The starting design is a 75-residue, three-helix minibinder against the probable RNA polymerase sigma factor FecI of Sphingobacterium. Every structure and binding effect described here is computed, and none has been measured.

Target: MVDQGNIDERELLLQLQKGDRIAFEKLYHKYAEKLTVKLLQLVKSEDLAQDLLQDIFLKIWQIRTEIKEEKSFGALLYTMATNQSLNAFRSAVREQNRISQLNTGEFYTHVEENLQFEETNKIFEEALSSLTPRQREVYVLHKLEGKSYKEISEQLQISHSAINQHLQIANKQIRTFLQSRLPQLLLFLLPFVSGNYFR

Starting design: MSMKAFLTLTMIVLELLVDRLKQQANNSDDDEESEKKMNKAKEAKTKFYKLKKFKKNVDDDDDEKILNYIKKVLR

The two are predicted to dock like this:
């Protein structure tokens, strides 16, 4: 008898892969409210959030044979929510620009940039949270605030050798974490990139 | 997150993209696709070095200047 929630979800995902509609419905009911909250944070429209929720789960059904039962289903859904929200935002901006070119373009550009900045910030904060407190402290002071080893040594009362060791570990940890999120990070950078440069 | 932190993140993403494109080029059976990916890797690497040089010279408190330069380089 399985007594862990993760094991039960794995079985639902295996059943979903085989086209089990009951498993699909159970996964929908498990995540729909949480995903709606996330979508509302991203698009700030109840109607659009409901449309995107439906689109996300229709896509889940389409790709059901490709879903990995050993990987986080929640993480997949949140990635899709971010992607679909960005696509919907770009479509809305294009429609508004078709009607009025000059007066609305700057406003919608700022909204899109803020959405993508917020999502990018969440990913970076998660990466920083994977570090030990001392590693994070040294990384932030050196990499983000630009302080020299001398300044960090004076502030934290640690040697240059210890600073270097913390940075080597922190840099590797941050790069490994961000590498696992590279597709999402590239997607968030699209408003700053013209054309198909990052395909 | 500050714009200087965003600049640092963008530089990391560009480095990761260069590595991914080089790996894809090395794993491709199609010589034309492999060359295309290597050219994209070189472009991303050039953008990385432009941002690196800018970060070295920029004042920490000028968020608008930082964001505008990131947009210029990535465009």
């Amino acid at each position: 008898m399985v007594d862990q929630g993760n094991i039960d979800e794995r079985e639902l995902l295996l059943q979903l892969q085989k086209g089990d509609r009951i498993a699909f419905e159970k996964l929908y009911h498990k995540y729909a409210e949480k995903l709606t909250v996330k979508l509302l944070q991203l698009v700030k429209s109840e109607d659009l959030a409901q449309d995107l929720l439906q689109d996300i789960f229709l896509k889940i059904w389409q790709i059901r044979t490709e879903i990995k039962e050993e990987k986080s289903f929640g993480a997949l859904l949140y990635t899709m929510a971010t992607n679909q929200s960005l696509n919907a935002f770009r479509s809305a901006v294009r429609e508004q620009n078709r009607i009025s070119q000059l007066n609305t373009g700057e406003f919608y550009t700022h909204v899109e940039e803020n959405l993508q900045f917020e999502e990018t910030n969440k990913i970076f904060e998660e990466a920083l949270s994977s570090l030990t407190p001392r590693q994070r402290e040294v990384y932030v002071l050196h990499k983000l605030e630009g302080k020299s080893y001398k300044e960090i040594s004076e502030q934290l009362q640690i040697s240059h050798s210890a600073i270097n060791q913390h940075l080597q570990i922190a840099n590797k940890q941050i790069r490994t974490f961000l590498q696992s999120r590279l597709p999402q990070l590239l997607l968030f950078l699209l408003p700053f990139v013209s054309g198909n440069y990052f395909r | 997150m500050s714009m200087k932190a965003f600049l640092t993140l963008t530089m990391i993403v560009l480095e990761l993209l260069v590595d991914r494109l080089k790996q894809q080029a090395n794993n491709s059976d199609d010589d034309e696709e492999s060359e295309k990916k290597m050219n994209k890797a070189k472009e991303a690497k050039t953008k990385f070095y432009k941002l690196k040089k800018f970060k070295k010279n920029v004042d920490d408190d000028d968020d608008e200047k930082i964001l505008n330069y990131i947009k210029k380089v990535l465009r």

Helix 1 makes most of the interface. The binder's M1, F6, L9, I12, V13 and L16 lie along a largely hydrophobic target surface that includes F117, F124, L178, L182, L185 and L189. Binder residues E15 and D19 form salt bridges with target R175, while T8 and helix 2's K55 hydrogen-bond to the backbone of target K143. Helix 3 rests against target F192 and V193. This design is the first running best, on which variants are built and against which they are compared.

## Variant 1: D19->E

The binder's D19, in helix 1, pairs with target R175. Would D19->E hurt the binder's predicted grip?

Prediction: Yes, it would weaken binding greatly. The variant has no reliable placement on the target. Glutamate keeps the charge and adds a methylene, so the extra reach may fit poorly in this design, though no contacts are available to confirm that.

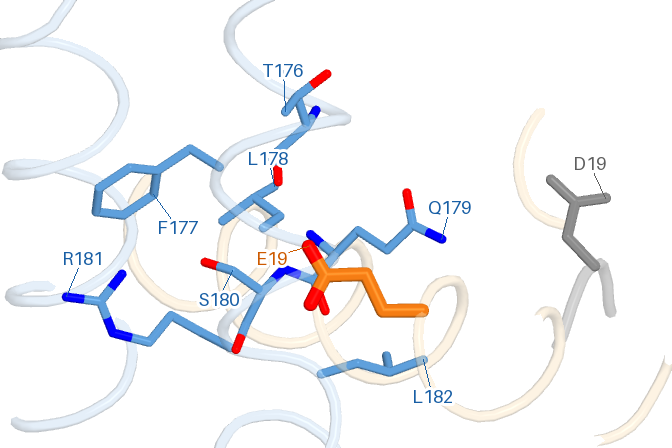
D19->E overlaid on the earlier design's pose near target L178, Q179 and L182, with the old side chain gray, the new one orange and target residues blue. In every panel, a dashed line is a polar contact in that particular model; some don't hold up in repeat predictions, and the text doesn't count them.

## Variant 2: V13->A/L74->N

Binder V13, in helix 1, touches target L185 and L189, and L74, in helix 3, touches target F192 and V193. Is V13->A/L74->N positive, negative or null for predicted affinity?

Prediction: Strongly negative, most likely. A13 reaches only target L185. N74 hydrogen-bonds to the target backbone from F192 to S194, while binder T8 loses its bond to K143. Both substitutions remove hydrophobic bulk, which the new bonds may not repay, but their effects cannot be separated.

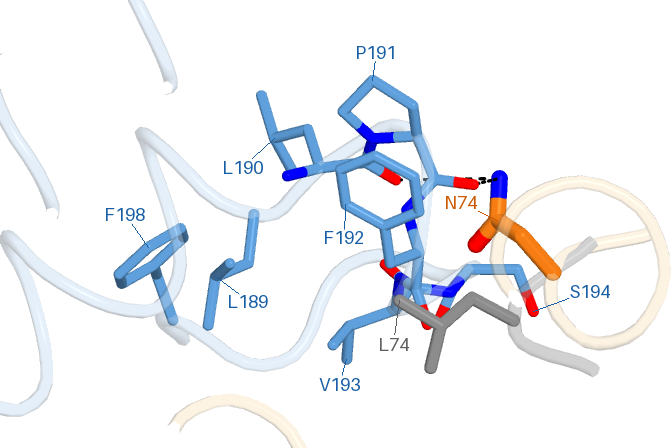
L74->N beside target F192, V193 and S194.

## Variant 3: Y49->D

Binder Y49, in helix 2, has no lasting contact with the target. Is Y49->D worth synthesizing for tighter binding?

Prediction: Probably not, as binding looks unchanged. D49 also stays clear of the target, which may be why trading a ring for a charge matters so little. The substitution is not kept.

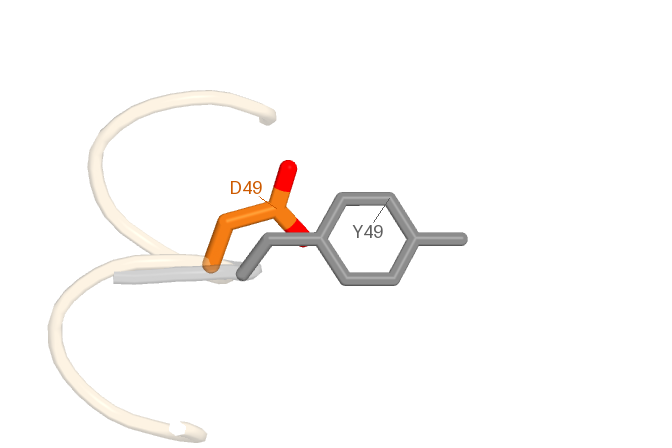
Y49->D, with no target residue near enough to draw.

## Variant 4: T8->W/A44->Y

Binder T8 bonds to the backbone of target K143 and touches L144, while A44, in helix 2, grazes target Y197. Claim: T8->W/A44->Y and the running best are predicted to bind about equally. True or false?

Prediction: False, the variant binds worse. W8 meets target F124, Y139, L144 and I174 and hydrogen-bonds to Y139, and Y44 lies against target Y197. However, the bond from position 8 to K143 disappears, as do binder A5's contact with L144 and R20's with L182. Either ring could be nudging helix 1 out of place.

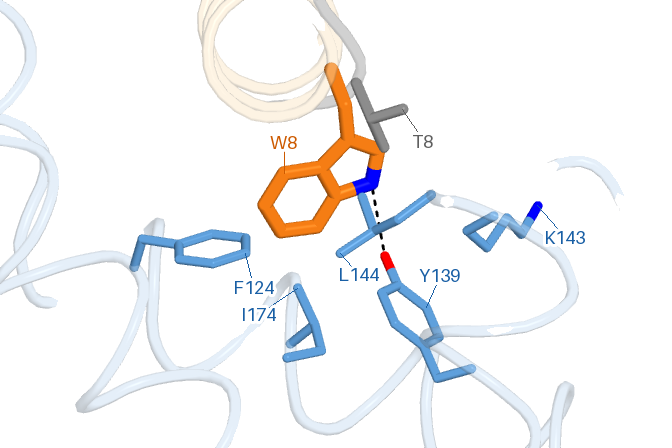
T8->W among target F124, Y139, K143, L144 and I174.

## Variant 5: M3->R/A5->F

Early in helix 1, binder M3 touches target F117 and binder A5 touches target L144. Is predicted binding diminished in M3->R/A5->F?

Prediction: Yes, diminished. R3 only brushes target E113, N114 and F117. F5 keeps L144 and adds target F124, but binder M1 loses F124 and T8 loses its bond to K143. The ring may displace M1, or arginine may cover F117 less well than methionine does.

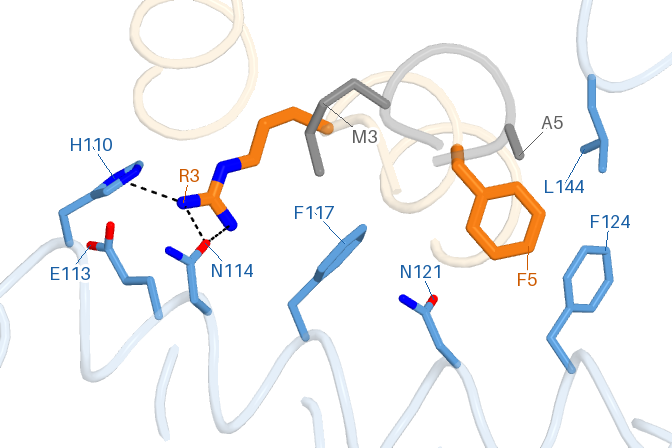
M3->R/A5->F near target E113, F117, F124 and L144.

## Variant 6: T8->I/K52->Y

Binder T8 contacts target K143 and L144, whereas K52, in helix 2, has no persistent partner on the target. What is the binding verdict on T8->I/K52->Y?

Prediction: Very unfavorable, with much weaker binding. No dependable pose emerges. Isoleucine, like tryptophan, lacks threonine's hydroxyl, so the bond to K143 may matter. Both replacements of T8 come with a second substitution, which leaves this unproven.

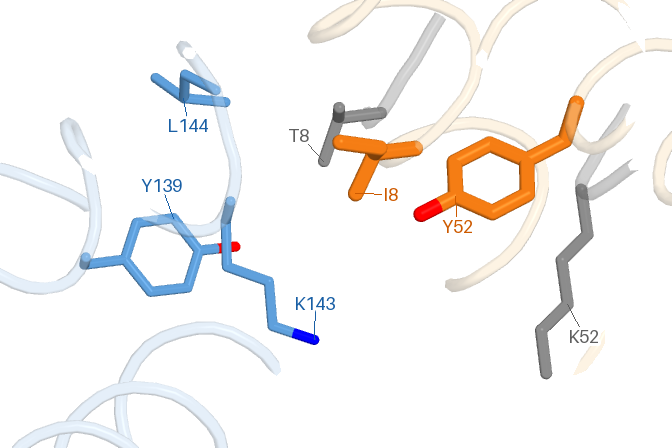
T8->I/K52->Y overlaid on the earlier design's pose, with target Y139, K143 and L144.

## Variant 7: R20->Q

Binder R20, late in helix 1, leans against target L182. Would R20->Q hurt the predicted grip?

Prediction: No, binding should hold steady. Q20 keeps the L182 contact, suggesting that a fairly long polar side chain serves here without a positive charge. The running best retains R20.

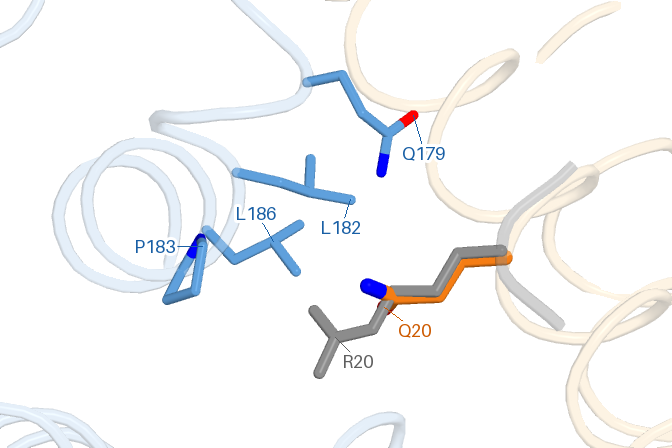
R20->Q near target Q179, L182 and L186.

## Variant 8: R20->N/A44->G

Binder R20 contacts target L182, and binder A44 lightly touches target Y197. How does R20->N/A44->G rate for predicted affinity: positive, negative or null?

Prediction: Most likely negative, by a wide margin. The complex cannot be modelled with confidence. Asparagine may be too short to reach L182, and glycine may loosen helix 2. Either could be responsible.

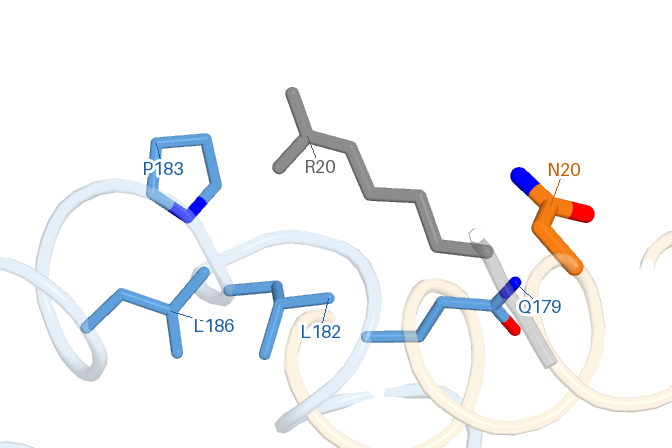
R20->N overlaid on the earlier design's pose near target Q179, L182 and L186.

## Variant 9: R20->M

The running best still has R20 against target L182. Is R20->M worth making for tighter binding?

Prediction: No, it probably binds far worse. The variant finds no convincing position on the target. Methionine is long enough to take glutamine's place, so the site may need a polar tip as well as length, although the L182 contact does not explain why.

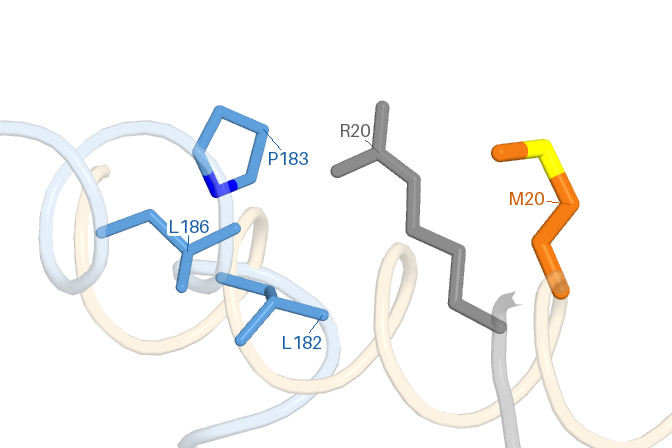
R20->M overlaid on the earlier design's pose beside target L182, P183 and L186.

## Variant 10: F6->L

Binder F6, in helix 1, sits against target F117, T120 and L189. Claim: F6->L and the running best have about the same predicted affinity. True or false?

Prediction: False, the variant binds better. L6 only grazes target L189, binder L9 loses target T120, and binder L16 gains target R175. The contacts offer no clear explanation, but a smaller hydrophobic side chain may let the helix settle more comfortably. This variant becomes the running best.

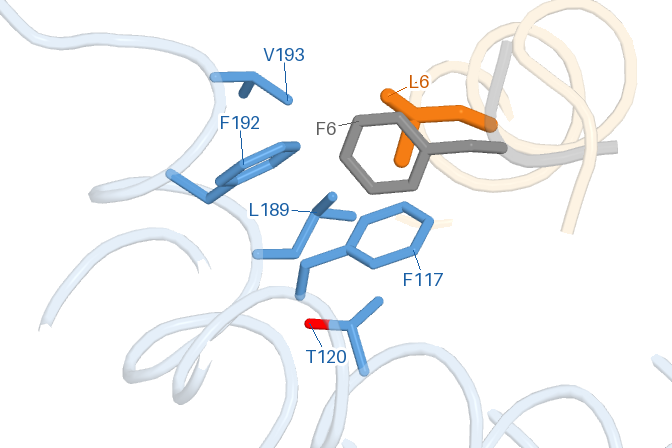
F6->L among target F117, T120, L189, F192 and V193.

## Variant 11: V13->I

Binder V13 nestles against target L185 and L189. Does V13->I diminish predicted binding?

Prediction: Yes, it does. I13 keeps both partners, but binder L17 loses target L186. New contacts appear farther off, including binder K37 with target R199 and binder L74 with target F192. With the alanine variant also faring poorly, valine may be the best-fitting size, though alanine is not tested alone.

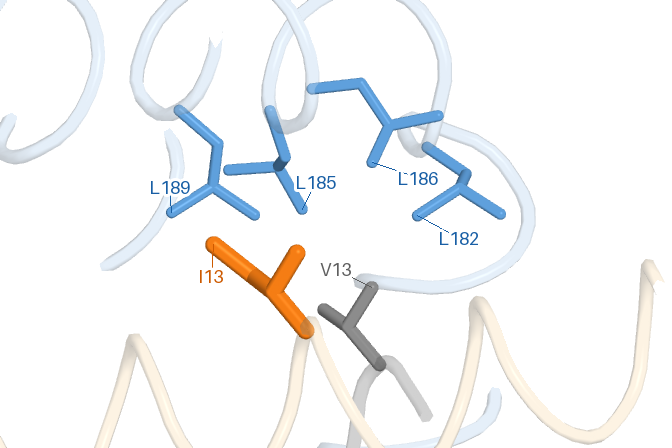
V13->I near target L182, L185, L186 and L189.

## Variant 12: T10->I/R75->H

In the running best, helix 1's T10 skims target L189, and the terminal R75 skims target S194. What is the verdict on T10->I/R75->H?

Prediction: Unfavorable, with weaker binding. I10 now rests on L189, and the backbone of H75 hydrogen-bonds to S194. Binder L9 regains target T120, and binder L67 and I70 meet target F192. These added contacts do not account for the decline, and neither substitution can be singled out.

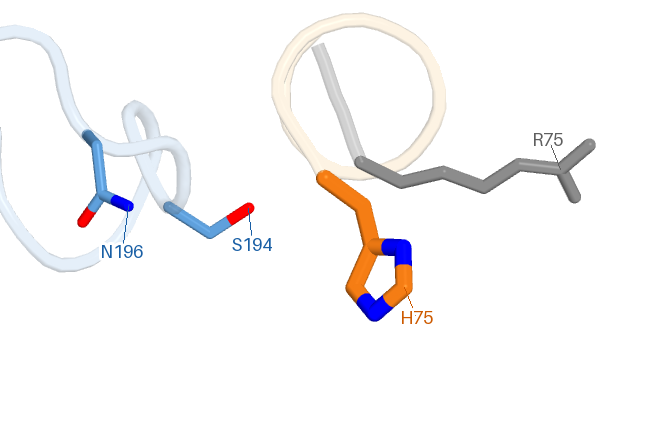
R75->H beside target S194 and N196.

## Variant 13: R75->P

Binder R75 ends the chain, in marginal contact with target S194. Would R75->P hurt the predicted grip?

Prediction: No, binding should stay about level. P75 touches S194 just as lightly. Proline probably costs little here because no helix follows for it to break. It is not carried forward.

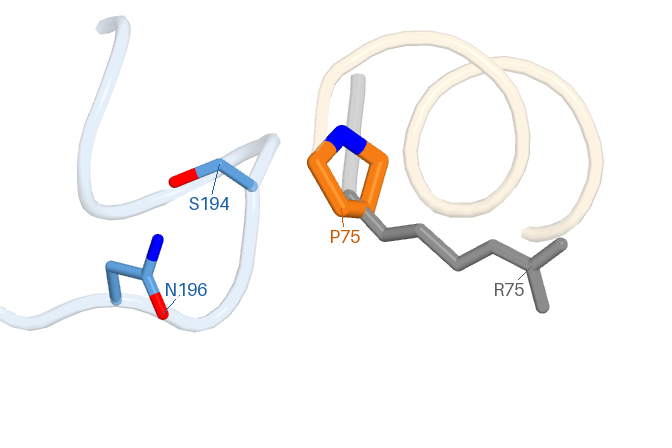
R75->P beside target S194 and N196.

## Variant 14: D19->E/Y49->D

In the running best, which now carries L6, D19 pairs with target R175 and Y49 makes no regular target contact. Is D19->E/Y49->D positive, negative or null for predicted affinity?

Prediction: Positive, most likely. E19 keeps the salt bridge, D49 remains off the interface, and binder L74 gains target S194. On the starting design, D19->E alone is predicted to be very harmful and Y49->D neutral, so glutamate's effect seems to depend on L6, D49 or both. Neither substitution can take sole credit, and both enter the new running best.

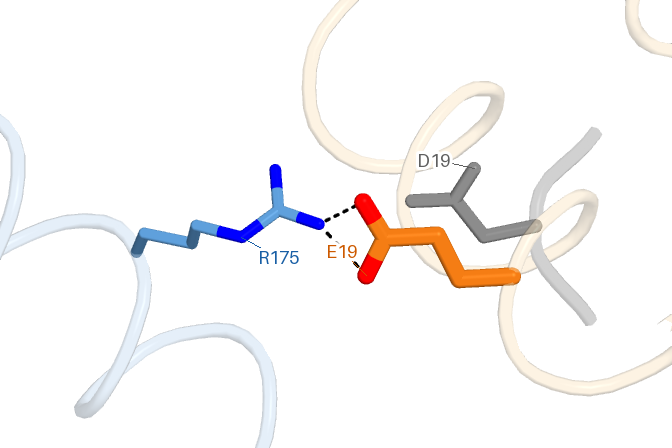
D19->E with target R175.

## Variant 15: L6->R

In this running best, binder L6 lies against target F192 and V193. Is L6->R worth synthesizing for a tighter hold?

Prediction: No, it probably binds much worse. R6 makes only glancing contact with target Q116 and L189. Binder I70 and K71 both lose target V193, although V13 and L14 gain target L190. A charged group probably suits this greasy patch less well than leucine or phenylalanine does.

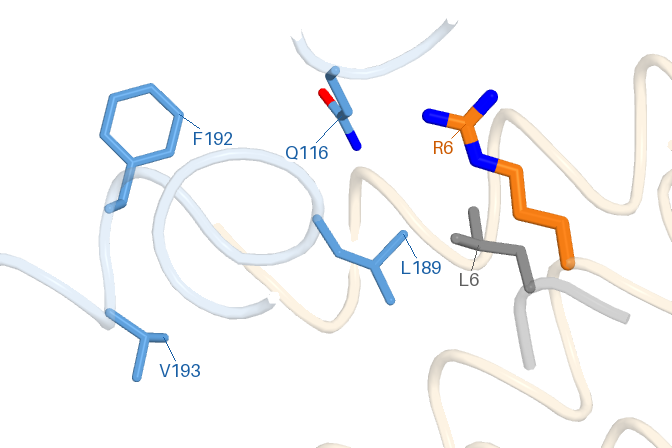
L6->R near target Q116, L189, F192 and V193.

## Variant 16: K22->I

Binder K22, in helix 1, has no stable contact with the target. Claim: K22->I and the running best are predicted to bind about equally. True or false?

Prediction: False, the variant binds far worse. I22 does not engage the target either, yet the interface shifts. Binder L6 and L21 gain target F117 and Y197 respectively, while L16 loses R175 and I70 loses V193. The effect is presumably indirect, perhaps because a branched hydrophobic residue alters how the binder's helices sit.

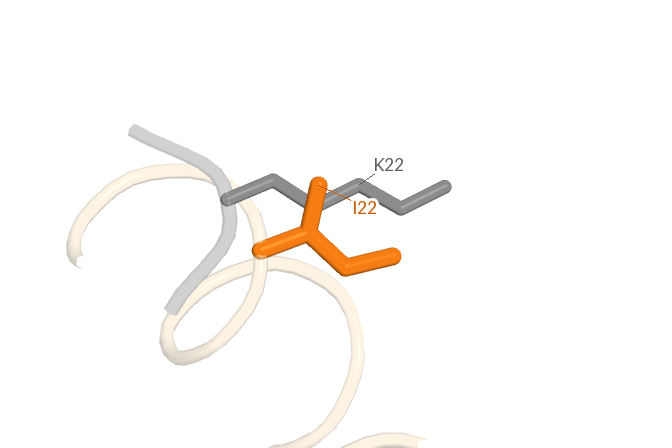
K22->I, with no target residue close enough to show.

## Variant 17: N26->L

Binder N26, toward the end of helix 1, has no consistent target partner. Is predicted binding diminished in N26->L?

Prediction: No, it is about the same. L26 also stays off the target, and this position seems to tolerate a hydrophobic side chain. The substitution is not adopted.

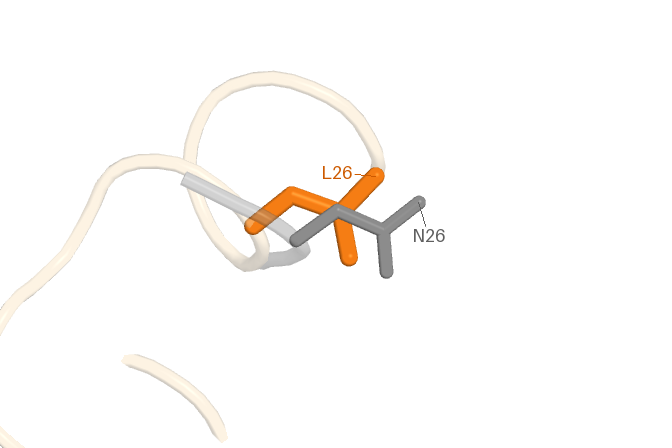
N26->L, with no target residue within drawing range.

## What the target wants

The best design overall is variant 14, which carries F6->L/D19->E/Y49->D. It is predicted to bind better than the starting design, and its interface is modelled with confidence.

Final design: MSMKALLTLTMIVLELLVERLKQQANNSDDDEESEKKMNKAKEAKTKFDKLKKFKKNVDDDDDEKILNYIKKVLR

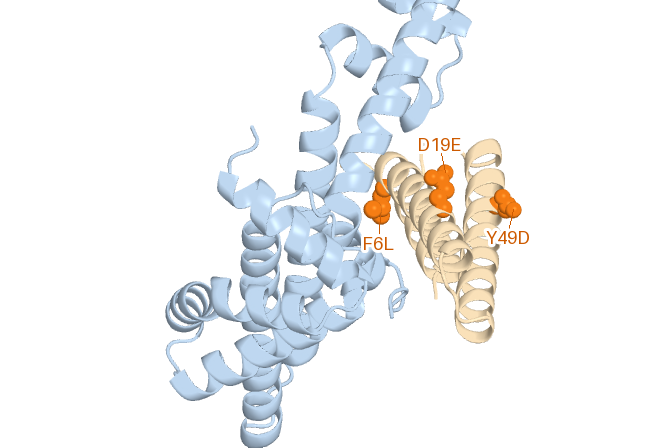
The whole final complex, with the target pale blue, the binder pale orange and the side chains that differ from the start as orange spheres.

The predictions favor a hydrophobic face on helix 1 with closely matched side chains: leucine at binder position 6, by target F192 and V193, and valine at 13, by target L185 and L189. Binder M1, L9, I12 and L16, never substituted here, cover target F117, F124, L178 and L182. In helix 3, L67, I70 and L74 extend the nonpolar contact across target F192 to Y197.

Around this core, the models favor polar partners. Binder E15 and E19 pair with target R175, though glutamate at 19 is supported only alongside L6 and D49. Binder T8 and K55 bond to the backbone of target K143. Position 20 appears to need a long polar side chain, and in the final model its arginine reaches target T65 and E66.

The predictions argue against arginine at binder position 6, methionine at 20 and isoleucine at 13 or 22. Less certainly, since these are tested only in pairs, they discourage replacing T8, enlarging A5 or making L74 polar. Positions 26, 49 and 75 each accept the replacement tried alone. Added contacts often accompany weaker predicted binding, so fit appears to matter more on this target than bulk.